User: The target is the Holliday junction nuclease RuvC from Actinomycetota: MSGHRVVGLDLSMTATGVALWDGTTVTVKLKGTGDQRLIGLRDALAYMVDGSELAVIEDMPARLQANAAKAVGFVHGTVRTLLLDLRVPYAAVSPATLKAYATGKGNADKTAMAIAALKRAGLEFGDDNECDAWWLRMAGLDWLGRPEFSLPAAQRDRLIKATWPVPKGNPS

The starting design is a 63-residue minibinder: MRRPTEEEKPEFYEFLREAKRLKREYKRLTGGKIDPEGFYRFLKKNAPKYPLWMIDFVIKNNL

Predicted structure:
Amino acid sequence: MSGHRVVGLDLSMTATGVALWDGTTVTVKLKGTGDQRLIGLRDALAYMVDGSELAVIEDMPARLQANAAKAVGFVHGTVRTLLLDLRVPYAAVSPATLKAYATGKGNADKTAMAIAALKRAGLEFGDDNECDAWWLRMAGLDWLGRPEFSLPAAQRDRLIKATWPVPKGNPS
Amino acid sequence: MRRPTEEEKPEFYEFLREAKRLKREYKRLTGGKIDPEGFYRFLKKNAPKYPLWMIDFVIKNNL
């Protein structure tokens, strides 16, 4: 349990996947509409991410419709601000990078991501949000030199495309 | 509601894992339906060692 304190976060306004330090995954589902959900999300995630060595979030998709881009931006702004307030270092990993890491294909669909998790770790998830959060955590662990299973070198090398922070406890 | 301290974090994560297991059991007992009030009482009964704020957290966030 006390290995690397890495969390994975698959962010959304309505259903955020979280992979905790011990590999447990949960989905935070907030009720209601509008920006009040941002406060609820911030508060729930604070419980889960405080004290983490590294948080790995899925970055915004490269192309979104205008209204979707705004909502995603609000969520990411809220969560990145929280992580900064808590002094939790974080990396943002693009969807394509995560998919290439997990499956070898940057355009993998949700089924392929779930099959890869089942194949590599024998795990199934309650929803796609938890699966993606788990893969984000696996990427973070692998970056820190603590992968939980083997992946082809070509897949592991995909992590270089993300910008990774200096680990907590070693400020520069 | 306060956040878990560093010392409470392992117990909090343990509870989240146990609550996930108990949610599956509650679904089995209720024919697949999760009502928040009923699940709250189920957690209080079946996980009595955990503080009520942890149960509140699970229910509030629909975990």

How does it sit?

Reply: The structures here are modelled, and every effect on binding is a prediction, not a measurement. The binder engages through helices 1 and 3 and both terminal loops. Its N-terminal residues, F12, W53 and F57 gather around the target's helical Y47. Helix 1 forms salt bridges with target R5, D22 and E130, while the C-terminus lies along the target strand carrying V26, V28 and K29. This is our first baseline.

User: What does R3E do in the binder's N-terminal loop?

Reply: Predicted affinity is lower. R3 rests against target A46 and Y47 and pairs with D50, whereas the mutant has no reliable placement. Glutamate probably repels that aspartate.

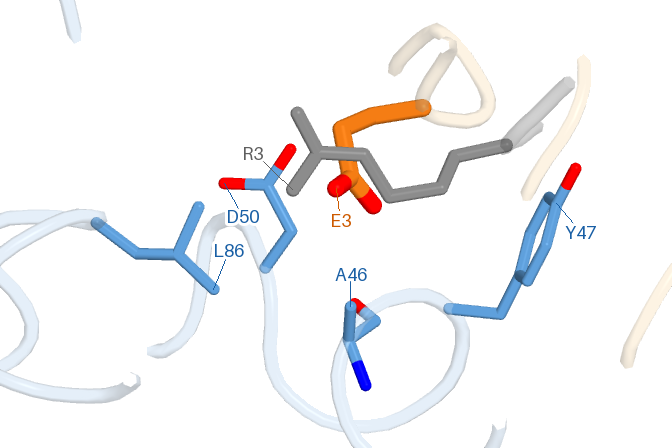
R3E, with the old side chain gray, the new one orange, and target A46, Y47 and D50 blue. In every panel, a dashed line is a polar contact in that particular model; only those that persist from model to model count as bonds in the text.

User: And R17P, in helix 1?

Reply: This lowers predicted affinity. R17 forms a salt bridge with target D22 and a hydrogen bond with T24. Proline can supply neither and may distort the helix, though the mutant's pose is uncertain.

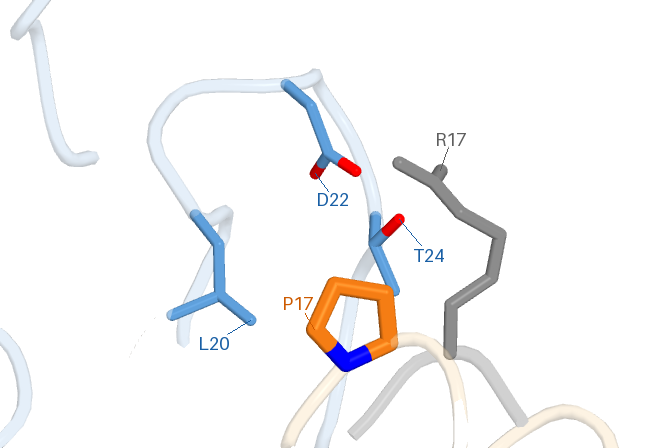
R17P beside target L20, D22 and T24.

User: What about N61D, in helix 3?

Reply: The mutant has lower predicted affinity. N61 touches target V28 and shares a backbone hydrogen bond with K29. No dependable pose emerges for aspartate, whose charge may be unwelcome beside the valine.

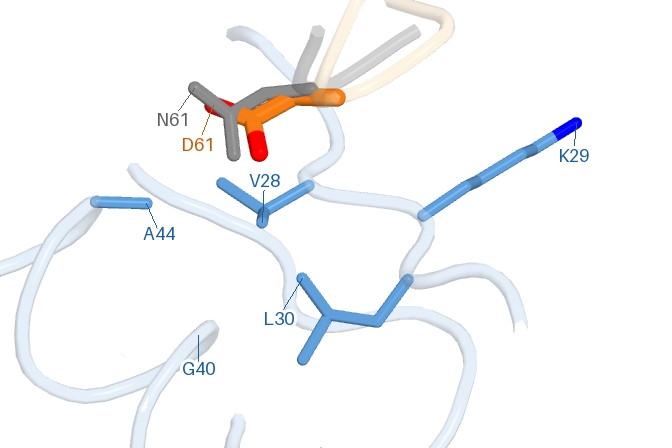
N61D with target V28, K29 and A44.

User: How does N62L fare in the C-terminal loop?

Reply: Predicted affinity is higher, so N62L enters the baseline. Asparagine leans on target K29, while leucine covers V26 and V28, a nonpolar patch that likely suits it. Binder L63 gives up those valines and target M48, and binder N61 gains target A44. Binder K23 also ends up near the like charge of target K29.

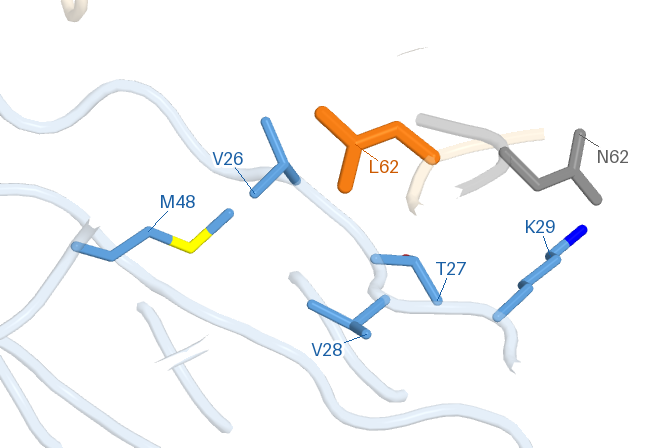
N62L with target V26, V28 and K29.

User: What happens with F57M, in helix 3?

Reply: Predicted affinity is much lower. F57 nestles against target A44, Y47 and M48, and the mutant cannot be placed with confidence. Methionine is also hydrophobic, so the ring's shape and rigidity probably matter.

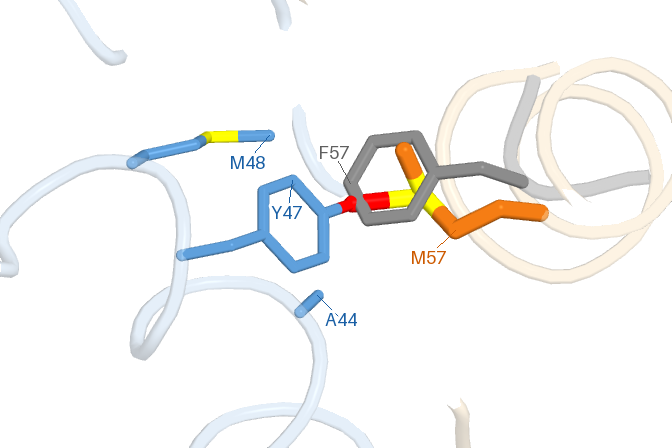
F57M facing target A44, Y47 and M48.

User: And E6Y, in helix 1?

Reply: It gives far lower predicted affinity. E6 pairs with target R5, a salt bridge that neutral tyrosine cannot form. That loss is a plausible cause, although the mutant's pose is unresolved.

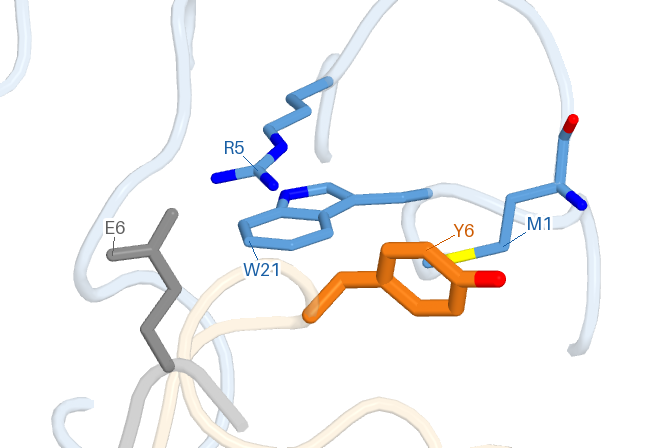
E6Y laid onto the baseline pose, near target M1, R5 and W21.

User: What about L63H, at the C-terminus?

Reply: Predicted affinity is lower. In this baseline L63 only grazes target K29, and histidine brushes K29 and K31. These faint contacts do not explain the drop.

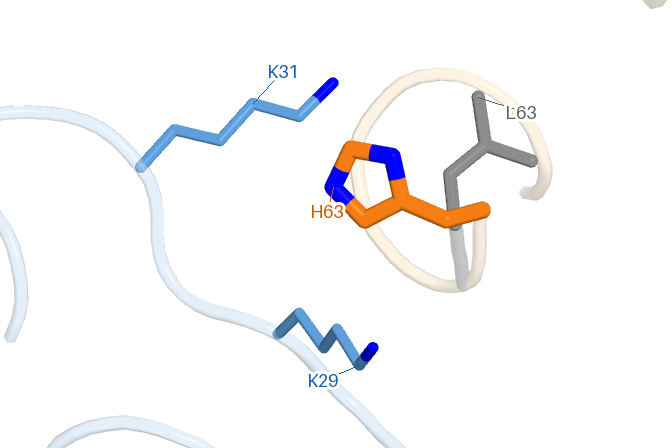
L63H near target K29 and K31.

User: What does R3L do?

Reply: Predicted affinity is higher, and R3L joins N62L in the baseline. Leucine loses the salt bridge to target D50 but lies against A46, Y47 and D50. Binder K9 now pairs with that aspartate, while also nearing the positive target R5, and binder L16 gains target M48. Together with R3E, this suggests that position 3 needs no positive charge, but suits nonpolar packing better than an acid.

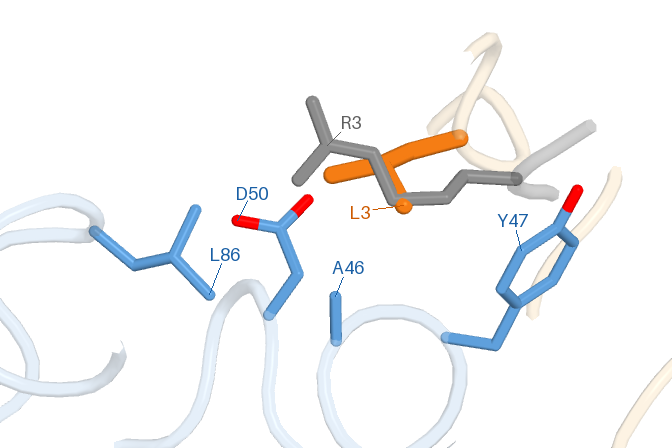
R3L beside target A46, Y47 and D50.

User: How about W53Y, in helix 3?

Reply: The result is much lower predicted affinity. W53 sits against target Y47, and the mutant finds no convincing pose. The smaller ring may be unable to replace the broad indole surface.

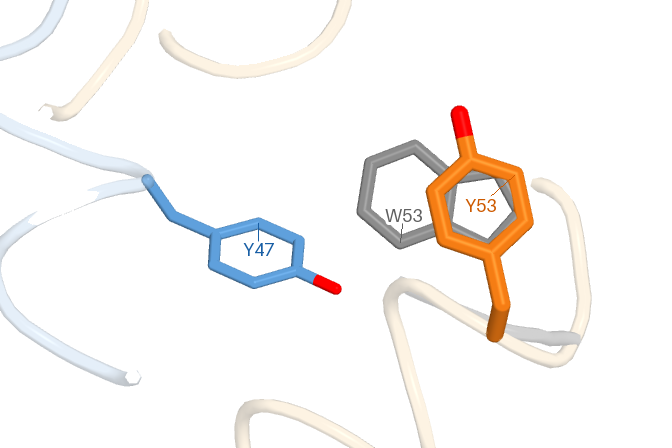
W53Y overlaid on the baseline pose, with target Y47.

User: And R17V?

Reply: Predicted affinity is far lower. Valine keeps arginine's contact with target T24 but loses the D22 salt bridge. Packing also disappears between binder L16 and target M48, and between binder K20 and target T25. Like proline, valine is uncharged and less suited to a helix, so either property could contribute.

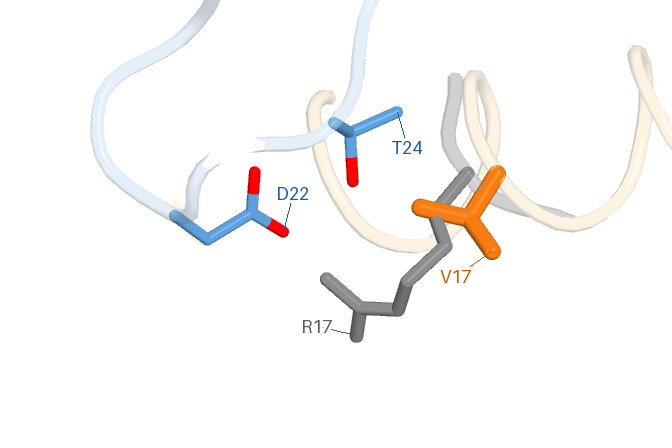
R17V with target D22 and T24.

User: What does K9Y do in helix 1?

Reply: It sharply lowers predicted affinity. K9 lies against target W21 and holds D50 through both a salt bridge and a hydrogen bond to its backbone. Tyrosine likely cannot reproduce that combination, and the mutant's placement is unclear.

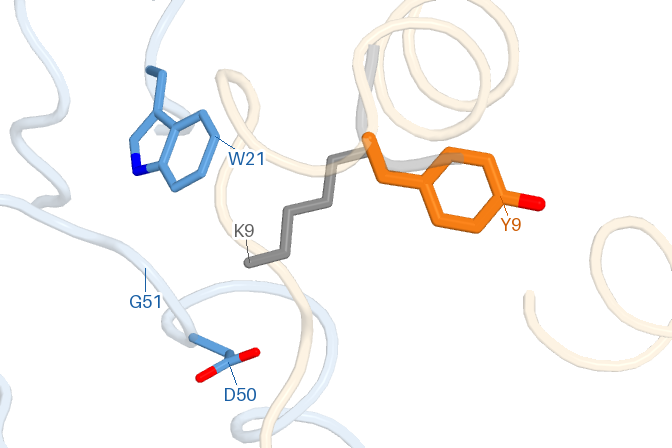
K9Y laid onto the baseline pose, near target W21, D50 and G51.

User: And K9I at the same position?

Reply: Again, predicted affinity is much lower. The binder adopts a different pose, with isoleucine touching target G169 instead of W21 and D50. Both mutants suggest that lysine's long, charged side chain helps set the binder's position.

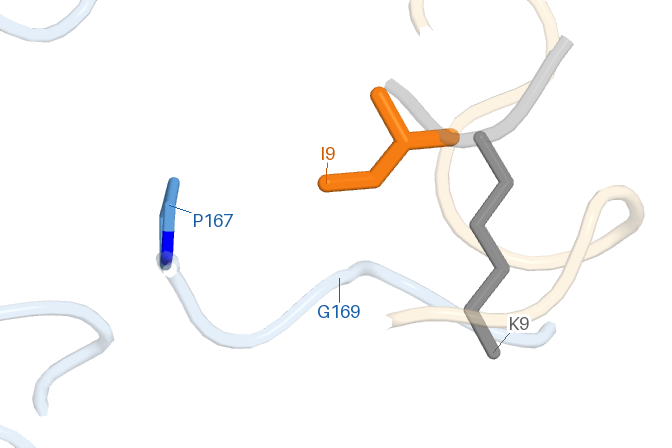
K9I, with the old binder laid onto the new pose, near target P167 and G169.

User: What about L62K?

Reply: This mutant's predicted affinity is far lower. Leucine covers target V26 and V28, while lysine yields no trustworthy pose. A charged group is probably a poor match for those valines.

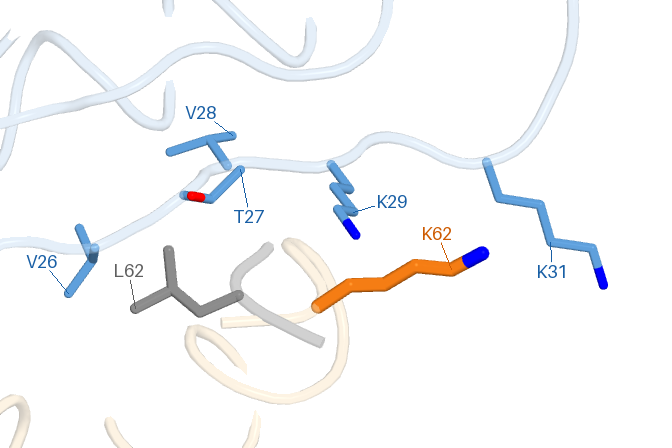
L62K with target V26, V28 and K29.

User: How does K60R fare in helix 3?

Reply: Predicted affinity is essentially unchanged, and the baseline keeps lysine. A backbone hydrogen bond with target K31 gives way to a glancing contact with K29, suggesting that the bond contributes little.

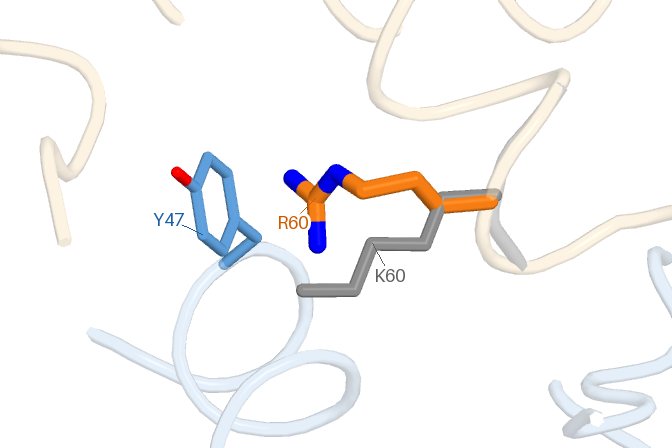
K60R shown with target Y47.

User: And L62V?

Reply: Predicted affinity is much lower. Valine loses leucine's contacts with target V26 and V28 and only skims T27. Elsewhere, binder K9 loses its salt bridge with target D50 and gains a hydrogen bond to the Y47 backbone, while binder L16 leaves target L20. Position 62 seems to need reach as well as nonpolar character.

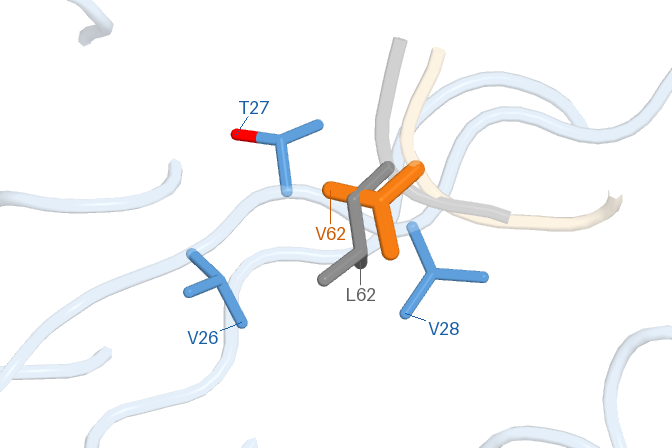
L62V beside target V26, T27 and V28.

User: What happens with Y13P, in helix 1?

Reply: It leaves predicted affinity far lower. Y13 contacts target M1, L20 and W21 and hydrogen-bonds to the M48 backbone, whereas proline retains only L20. Binder M1 and L3 also lose target Y47, although binder R2 gains it. Both the missing ring and a disturbed helix may be responsible.

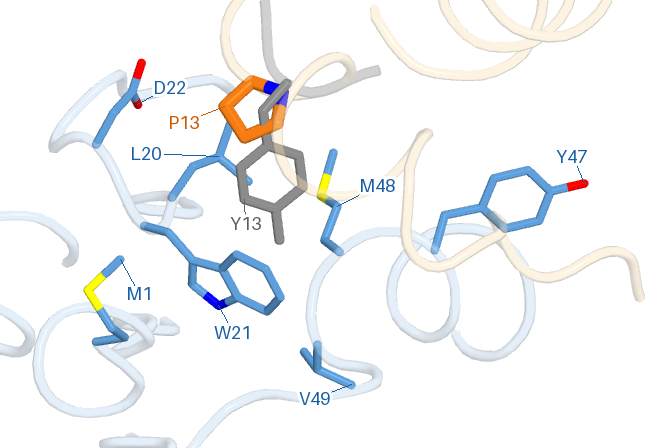
Y13P with target M1, L20, W21 and M48.

User: What about K44E, in helix 2?

Reply: Predicted affinity is higher, so the baseline takes K44E. Neither side chain makes a lasting contact with the target, so contacts do not explain the gain. Glutamate might ease repulsion within this positively charged binder, but that is conjecture.

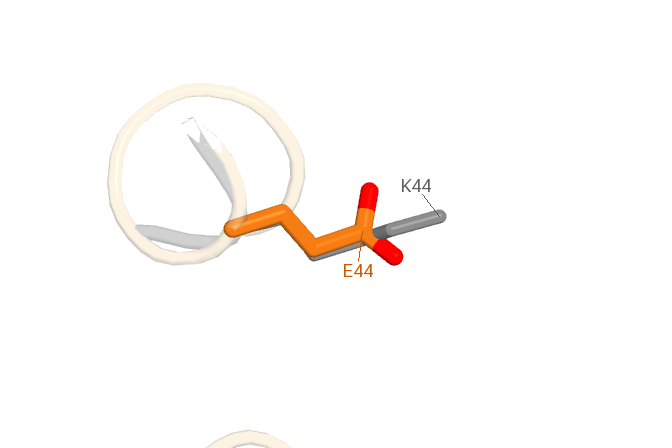
K44E, with no target residue close enough to draw.

User: Which design is best overall?

Reply: The one carrying R3L, K44E and N62L: MRLPTEEEKPEFYEFLREAKRLKREYKRLTGGKIDPEGFYRFLEKNAPKYPLWMIDFVIKNLL

Its predicted affinity is far higher than the starting design's, and its interface is modelled with confidence.

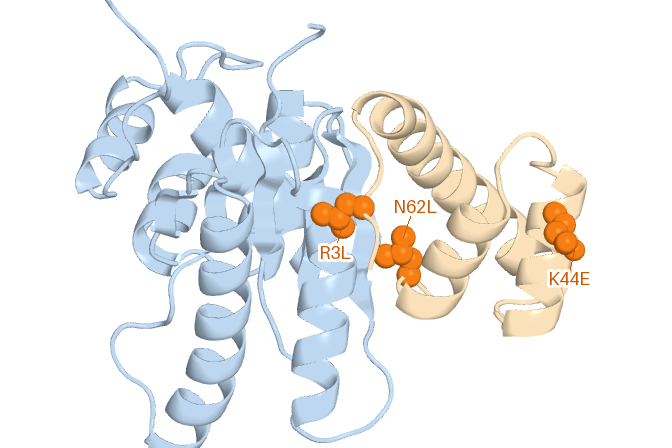
The final complex, with the target pale blue, the binder pale orange, and R3L, K44E and N62L as orange spheres.

User: What does this target want from a binder?

Reply: The predictions favor large aromatics around target Y47 and M48: tryptophan at binder position 53, phenylalanine at 57, and tyrosine at 13, which adds a hydrogen bond to the target backbone. They favor leucine at 3, against target A46 and Y47, and at 62, where it reaches target V26 and V28. Along helix 1 they favor complementary charges, with binder E6, K9 and R17 meeting target R5, D50 and D22 respectively. Away from the interface, glutamate is preferred to lysine at binder position 44.

They disfavor proline at binder positions 13 and 17, acids at 3 and 61, uncharged replacements at 6, 9 and 17, and a short or charged side chain at 62. Even conservative-looking swaps such as W53Y, F57M and L62V carry a large predicted cost, so shape appears to matter as well as hydrophobicity.